Substitutions in a nanobody designed against a PqqD family protein

The target is a PqqD family protein from unclassified Elusimicrobiota, possibly a single domain of it: MKIKRNNKLPWRVIDDTVYIVNPASSYLYSLNPLGRRIWDLISKPVTLEFIIDKLYSEYDVDKETLKDDIEEFFRIMGTHHLIAN

The starting nanobody, numbered sequentially along its chain, is: QVQLVESGGGLVQAGDSLRLSCAASGRTLSNYSMAWFRQAPGKEREFVAAIDWSGRTTYYADSVRGRFTISKDNAKNTVNLRMNSLKSEDTAIYYCAALFAYFEGISDDPRSYNYWGQGTQVTVSS

A model of the two together, with the target as the first chain:
């Protein structure tokens, strides 16, 4: 299964932070540089495994810890309708 | 996902101190920024204090600055709120909230937080 941005949401990058707006509620979600890196990776549909492998190659982190964190991040993103799959 | 349970609320007199605790299960809090919010009857939920995921940065609402202290205890997987010099205006249900570390910083907007506890009542009598 591939993951991609919810392209209906306006968003901007300011000073390495991604701001994503829910147009219906005007709620603002802010992603820090690590969340932004993931946001960049899902600009096109990609698998969870691709994201984990890519970030593992870029960061000095235990792979199982990274996998758990990325899965939690996407669960939260899904709850807020920030991604599509 | 993480489940949050607050404890330590109760009935106290003005000027007293109280310590609230928020215990997490499901995941460690090391990757979450944490906040306390409160809600008095008939009012909207308001920001009280926050601590970033690293434990290095804290923020306080003006109404509590200098009286309340937020801290994280990663060994016990808890976040705490020490409340000194309590006033009747502090009477509220206090809620613990968590924001995952991939989201930016600390927020005083309750809509930014990913997980919430059920709350604990603090009542300050005059």
């Amino acid at each position: 299964m591939k993951i991609k941005r919810n392209n209906k949401l306006p968003w901007r990058v300011i000073d390495d932070t991604v701001y994503i707006v829910n147009p219906a509620s005007s709620y603002l979600y802010s992603l820090n540089p690590l969340g932004r890196r993931i946001w960049d990776l899902i600009s096109k549909p990609v698998t969870l495994e691709f994201i984990i492998d890519k970030l593992y190659s870029e960061y000095d982190v235990d792979k199982e810890t990274l996998k758990d964190d990325i899965e939690e991040f996407f669960r939260i993103m899904g709850t807020h309708h920030l991604i599509a799959n | 996902q993480v489940q949050l349970v607050e404890s330590g609320g109760g009935l106290v007199q003005a000027g007293d101190s109280l310590r609230l605790s928020c215990a997490a299960s499901g995941r460690t809090l090391s990757n979450y920024s944490m906040a306390w919010f409160r809600q008095a009857p008939g009012k909207e939920r308001e920001f009280v204090a926050a601590i970033d995921w690293s434990g290095r940065t804290t923020y306080y609402a003006d109404s509590v600055r200098g009286r309340f202290t937020i801290s994280k205890d990663n060994a016990k997987n808890t976040v705490n709120l020490r409340m000194n010099s309590l006033k009747s205006e502090d009477t509220a249900i206090y809620y613990c909230a968590a924001l995952f570390a991939y989201f930016e910083g600390i927020s005083d907007d309750p809509r930014s937080y990913n997980y919430w506890g059920q709350g604990t009542q603090v009542t300050v009598s005059s």

All structures and binding effects described here are computed, not measured.

Trial 1 applies R27T/F103Y/R111N to the starting design, and predicted affinity falls sharply. Originally, binder R27 in CDR1 forms a salt bridge with target D69, while in CDR3, F103 lies against target L31, F73, I76 and M77, and R111 against target Y27. The variant cannot be placed reliably. Losing the charges or adding a hydroxyl to a hydrophobic patch could each contribute.

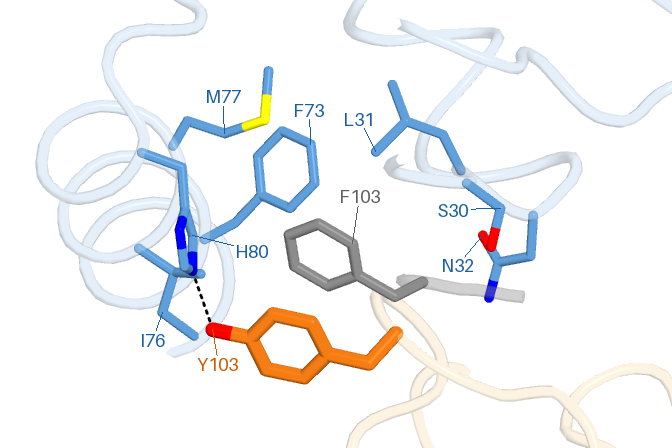
F103Y near target L31, F73, I76 and M77, with the old side chain gray, the new one orange and target residues blue. Here and below, any dashes link polar atoms that lie close in one sampled model; a bond that most other predictions lack is treated as absent in the text.

With Y115V in CDR3, trial 2 is expected to be a much weaker binder. The tyrosine hydrogen-bonds to target E72 and rests against E72 and I76. Valine has neither the hydroxyl nor the reach, which may explain why no dependable complex emerges.

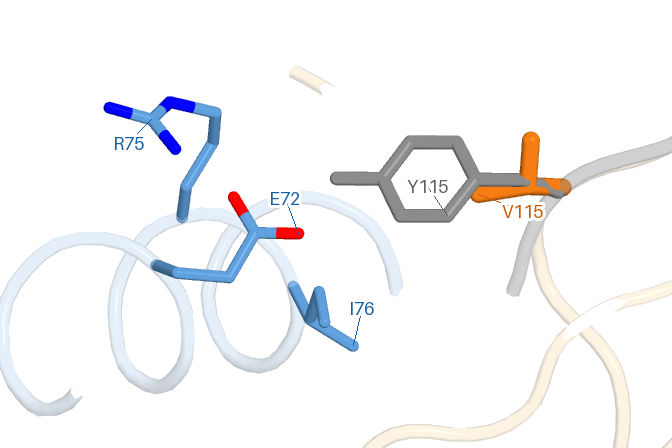
Y115V, overlaid on the earlier pose, with target E72, R75 and I76.

Trial 3, F100Y, is far less likely to bind, by the model. This CDR3 phenylalanine sits against target D69, E72, F73 and I76, all helical residues. The variant's placement is uncertain, and the added hydroxyl may not fit this site.

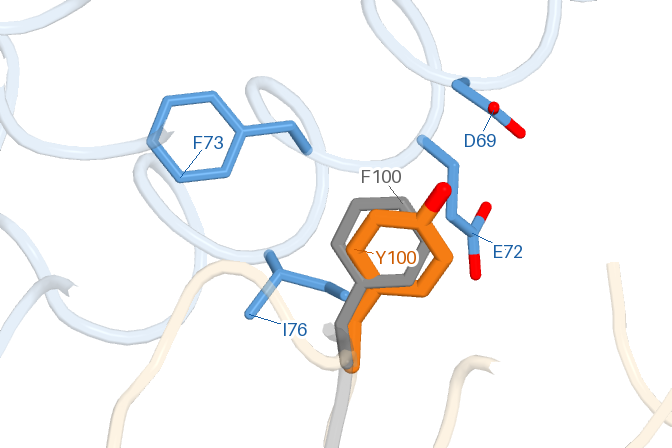
F100Y with target D69, E72, F73 and I76.

In trial 4, F100L/Y102F/S112D, predicted affinity decreases. All three lie in CDR3. Leucine removes the ring at 100, phenylalanine removes the hydroxyl from a residue touching target L34, G35, I38, D69 and F73, and aspartate replaces a serine with no stable contact. Without a reliable pose, their effects cannot be separated.

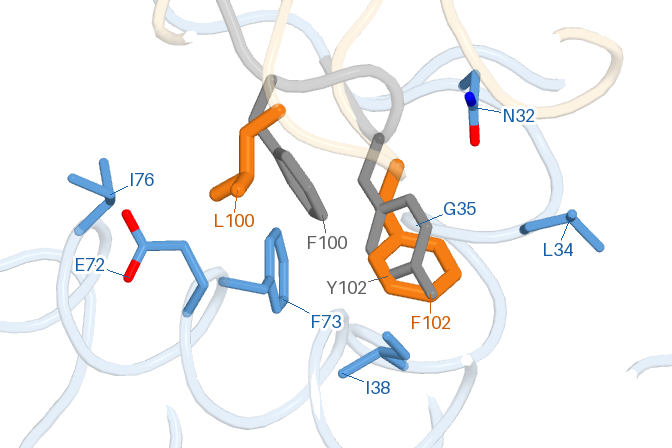
Y102F and F100L with target L34, I38, F73 and I76.

Trial 5 introduces A101Q, and the modelled interaction gets stronger. Both residues at this CDR3 position hydrogen-bond through their backbone to target N32, so the contacts do not explain the gain, although glutamine adds a polar group near target D69. This variant becomes the current lead.

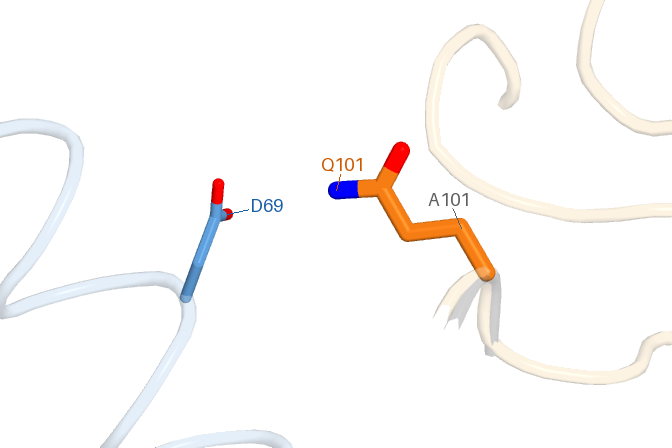
A101Q with target D69.

F103V, in trial 6, makes predicted affinity fall steeply. In the current lead, the phenylalanine covers target L31, F73 and I76, whereas the valine variant has no well-defined pose. Hydrophobicity alone seems insufficient, since a short, branched side chain probably cannot span this patch.

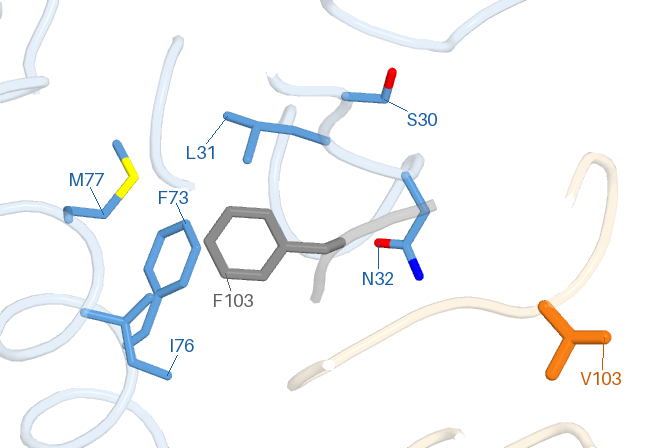
F103V, overlaid on the earlier pose, with target L31, F73 and I76.

Trial 7 combines N31R/P110E/Y113L, and predicted affinity rises greatly. In CDR1, N31 only grazes target D69, but the longer, positive arginine forms a salt bridge with it. In CDR3, E110 makes no stable contact and L113 just brushes target H80. Binder Q101 gains a hydrogen bond to target D69 as Y102 loses contact there, and binder F103 reaches target M77. The salt bridge is a plausible cause, though it is not isolated. All three substitutions join A101Q in the current lead.

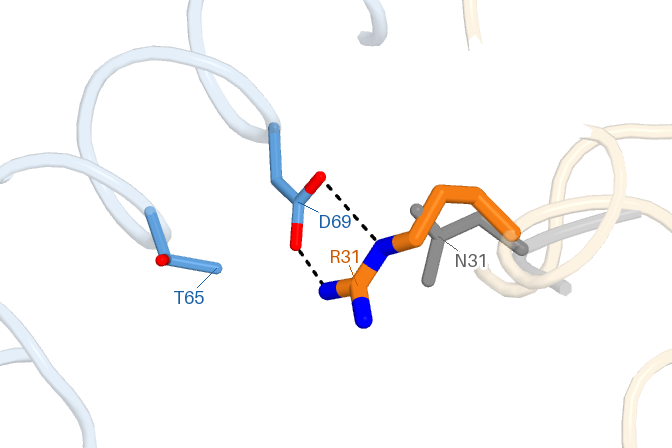
N31R with target T65 and D69.

With S112D alone in trial 8, predicted affinity increases. The serine now rests against target Y29. Aspartate touches both Y27 and Y29 of that strand, hydrogen-bonds to Y29 and pairs its backbone with target L28. Binder E110 also pairs with L28, and framework R45 hydrogen-bonds to target Y27. Better anchoring along the strand apparently outweighs the lost contacts of binder R111 with target Y27 and binder N114 with target H80. S112D is carried into the current lead.

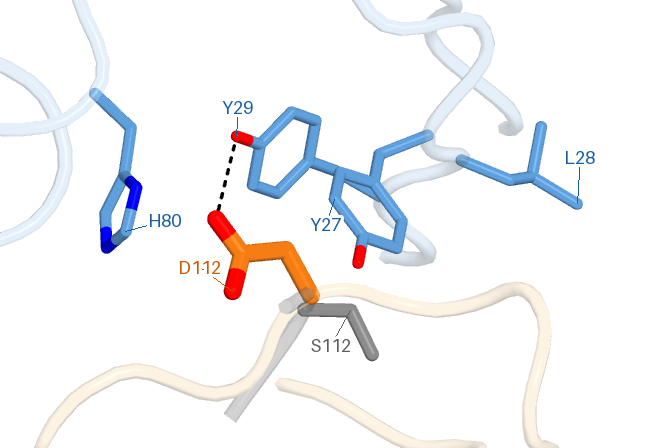
S112D with target Y27, L28 and Y29.

The T28S/E104S/N114H variant of trial 9 is much less likely to bind, by the model. In CDR3, serine at 104 keeps the backbone pairing with target S30 and bonds to the backbone of N32, but loses the glutamate's hydrogen bond to target T17. Position 114 still touches target I76, and CDR1 position 28 has no stable contact either way. Binder R27 also loses salt bridges with target D68 and E72. No single cause can be assigned.

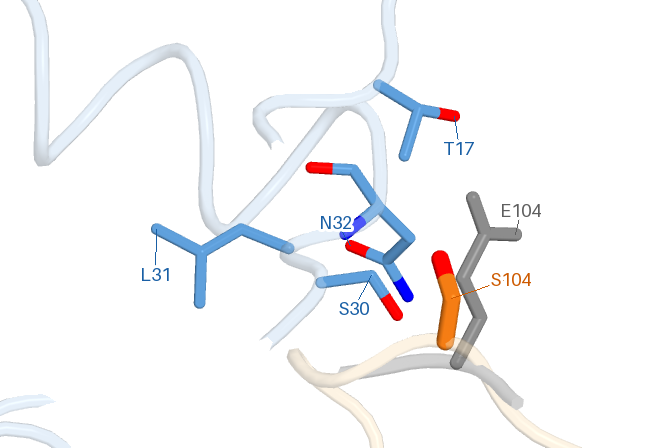
E104S with target T17, S30 and N32.

Trial 10 takes N114H by itself, and the modelled interaction gets weaker. Histidine touches target I76 just as asparagine does. Binder R27, however, again trades its two salt bridges for a hydrogen bond to the backbone of target D68, so the bulkier ring may act indirectly by shifting the fit.

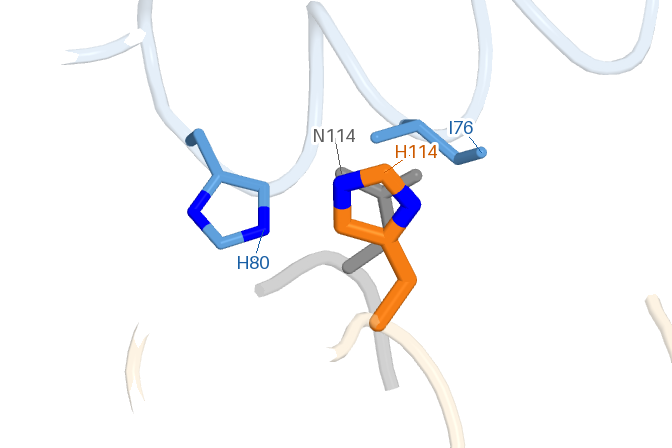
N114H with target I76 and H80.

Q101M makes trial 11 a much weaker binder in the prediction. In the current lead, the glutamine hydrogen-bonds to target D69 as well as bonding through its backbone to target N32. Methionine is similar in length but cannot donate a side-chain hydrogen bond, which may be why no reliable pose is found.

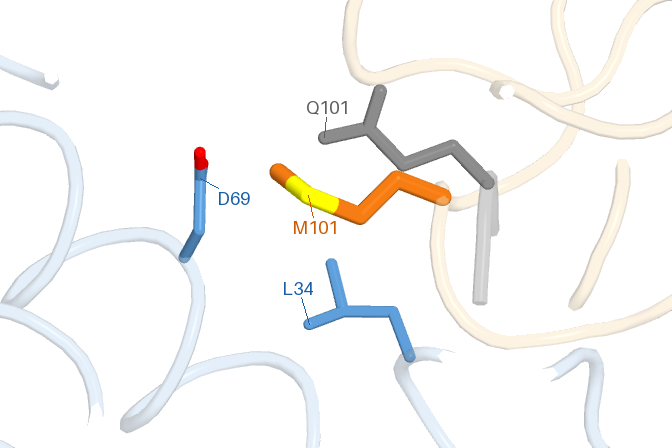
Q101M with target L34 and D69.

For T28S/E104S/I106L, trial 12, predicted affinity decreases sharply. Position 104 retains only its backbone pairing with target S30, giving up target T17 and N32. Neither position 28 nor CDR3 position 106 has a stable contact before or after, and binder R27 again loses its salt bridges. The shorter side chain at 104 could contribute, but is not tested alone.

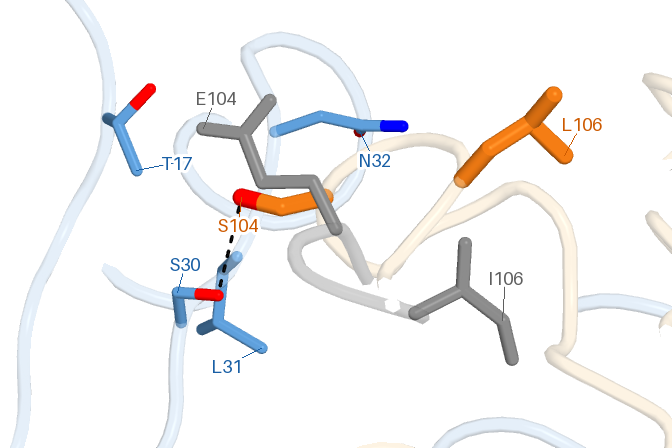
E104S and I106L with target T17, S30 and N32.

Trial 13 isolates T28S, and the modelled interaction gets far weaker. Neither residue contacts the target steadily, yet hydrogen bonds from binder R45, E104 and E110 to target Y27, T17 and L28, respectively, disappear. Direct contacts do not explain this, and the threonine may help shape CDR1. T28S could thus account for much of the loss in trials 9 and 12.

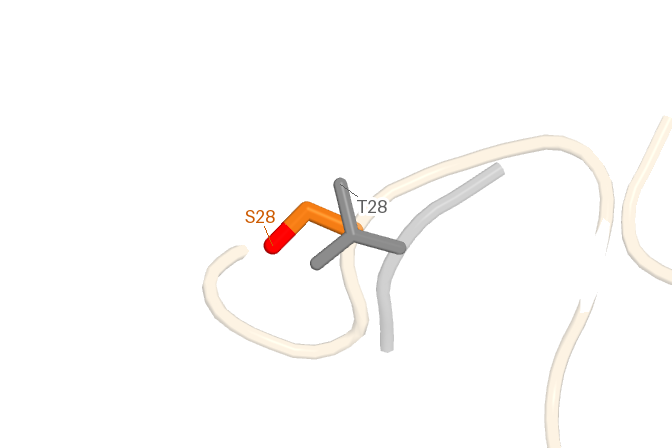
T28S, with no target residue close enough to be drawn.

In trial 14, R27K/E104R/R111K, predicted affinity falls a long way. In the current lead, R27 bridges target D68 and E72, E104 bonds to target T17 and S30, and R111 hydrogen-bonds to target S30. Lysine keeps arginine's charge but offers fewer hydrogen bonds, while E104R reverses a charge. The variant has no dependable pose to distinguish these effects.

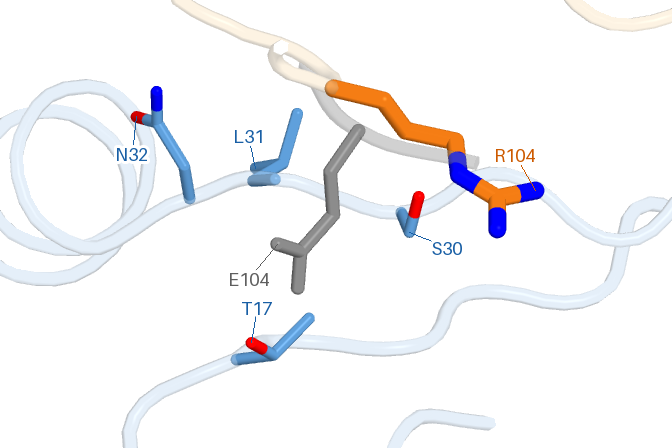
E104R with target T17, S30 and N32.

Trial 15, E104P/D112S/N114H, is expected to be a far weaker binder, and its placement is uncertain. Proline lacks a backbone NH and may disrupt the pairing of position 104 with target S30. The other two substitutions undo the favorable S112D beside target Y27 and Y29 and repeat the unfavorable N114H beside target I76, so all three may contribute.

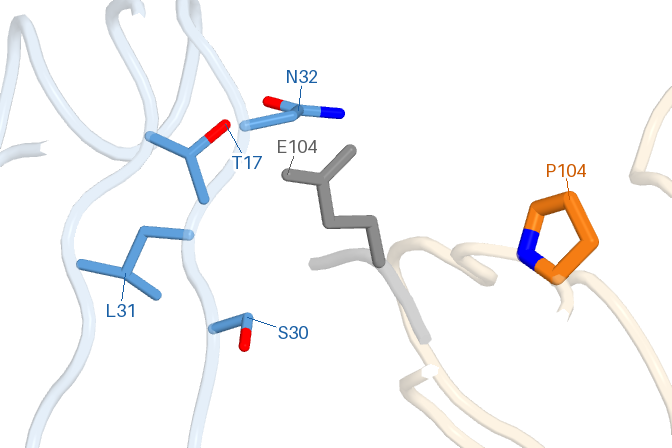
E104P, overlaid on the earlier pose, with target T17, S30 and N32.

With Y102F/E110P/N114D in trial 16, predicted affinity decreases greatly. F102 keeps the backbone pairing with target N32 and most of the packing, exchanging target I70 for G35. D114 adds a hydrogen bond to target H80. However, P110 loses the backbone pairing with target L28, and binder R27 loses its salt bridges. These losses may outweigh the new bond, though no substitution is isolated.

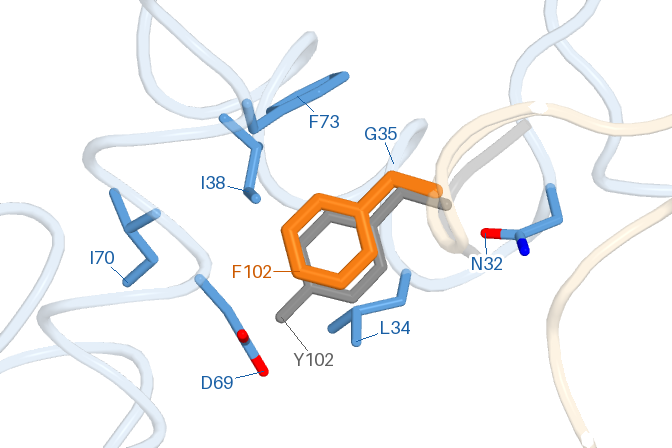
Y102F with target N32, L34, G35, I38, I70 and F73.

R31Y leaves trial 17 far less likely to bind, by the model. The arginine rests against target D69 and forms a salt bridge that neutral tyrosine cannot, and the variant has no reliable pose. This supports a role for the positive charge in the gain of trial 7.

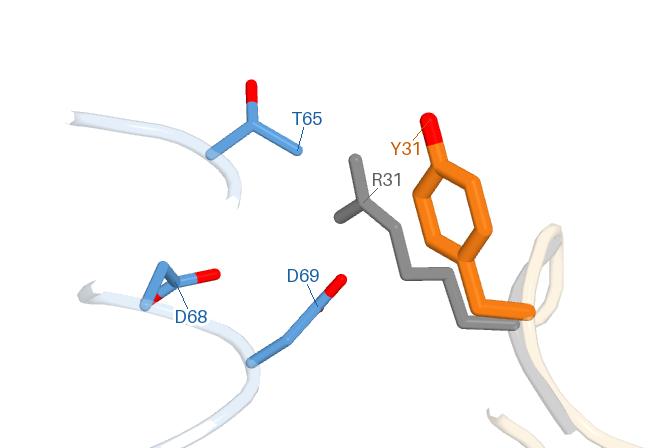
R31Y, overlaid on the earlier pose, with target T65, D68 and D69.

Trial 18 makes R111G, and the modelled interaction gets much weaker. Arginine lies against target L28 and S30 and hydrogen-bonds to S30, whereas glycine holds no stable contact. Binder R27, R45 and Q101 also lose bonds to target D68, Y27 and D69, respectively, suggesting that a more flexible CDR3 unsettles the wider interface.

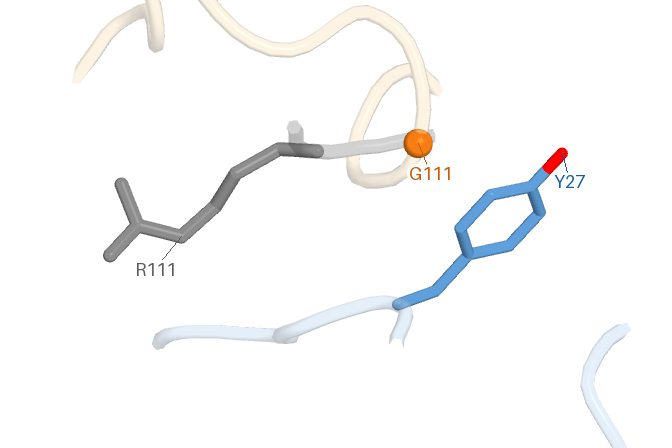
R111G, with the old binder overlaid on the new pose, and target Y27.

The best design overall comes from trial 8 and carries N31R/A101Q/P110E/S112D/Y113L. Its interface is modelled with confidence, and its predicted affinity is far above that of the starting design.

Its sequence is: QVQLVESGGGLVQAGDSLRLSCAASGRTLSRYSMAWFRQAPGKEREFVAAIDWSGRTTYYADSVRGRFTISKDNAKNTVNLRMNSLKSEDTAIYYCAALFQYFEGISDDERDLNYWGQGTQVTVSS

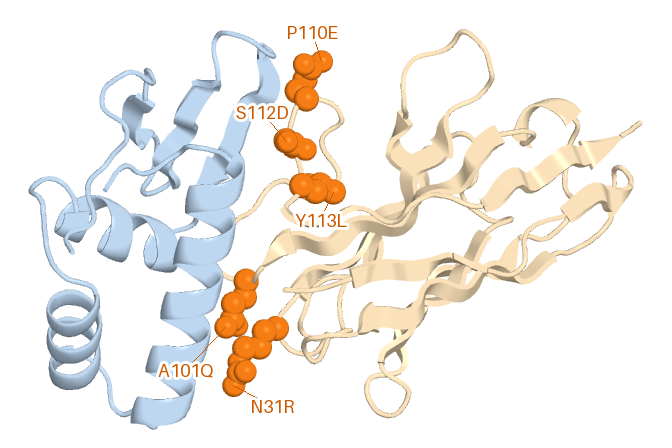
The final complex, with the target pale blue, the binder pale orange and side chains that differ from the start as orange spheres.

The predictions favor an aromatic CDR3 core of F100, Y102 and F103 against target L31, L34, I38, F73, I76 and M77. Around it, the acidic target residues D68, D69 and E72 suit positive charges and hydrogen-bond donors, supplied by binder R27, R31, Y32, Q101 and Y115. Along target Y27 to N32, the model favors backbone pairing from binder positions 102, 104, 110 and 112, supported by arginine at 111 and aspartate at 112.

The predictions disfavor valine at binder position 103 or 115, tyrosine at 31 or 100, methionine at 101, glycine at 111 and histidine at 114. Proline at 104 or 110 is also suspect, though it appears only alongside other changes. Binder T28 is best retained, even though it makes no stable contact with the target.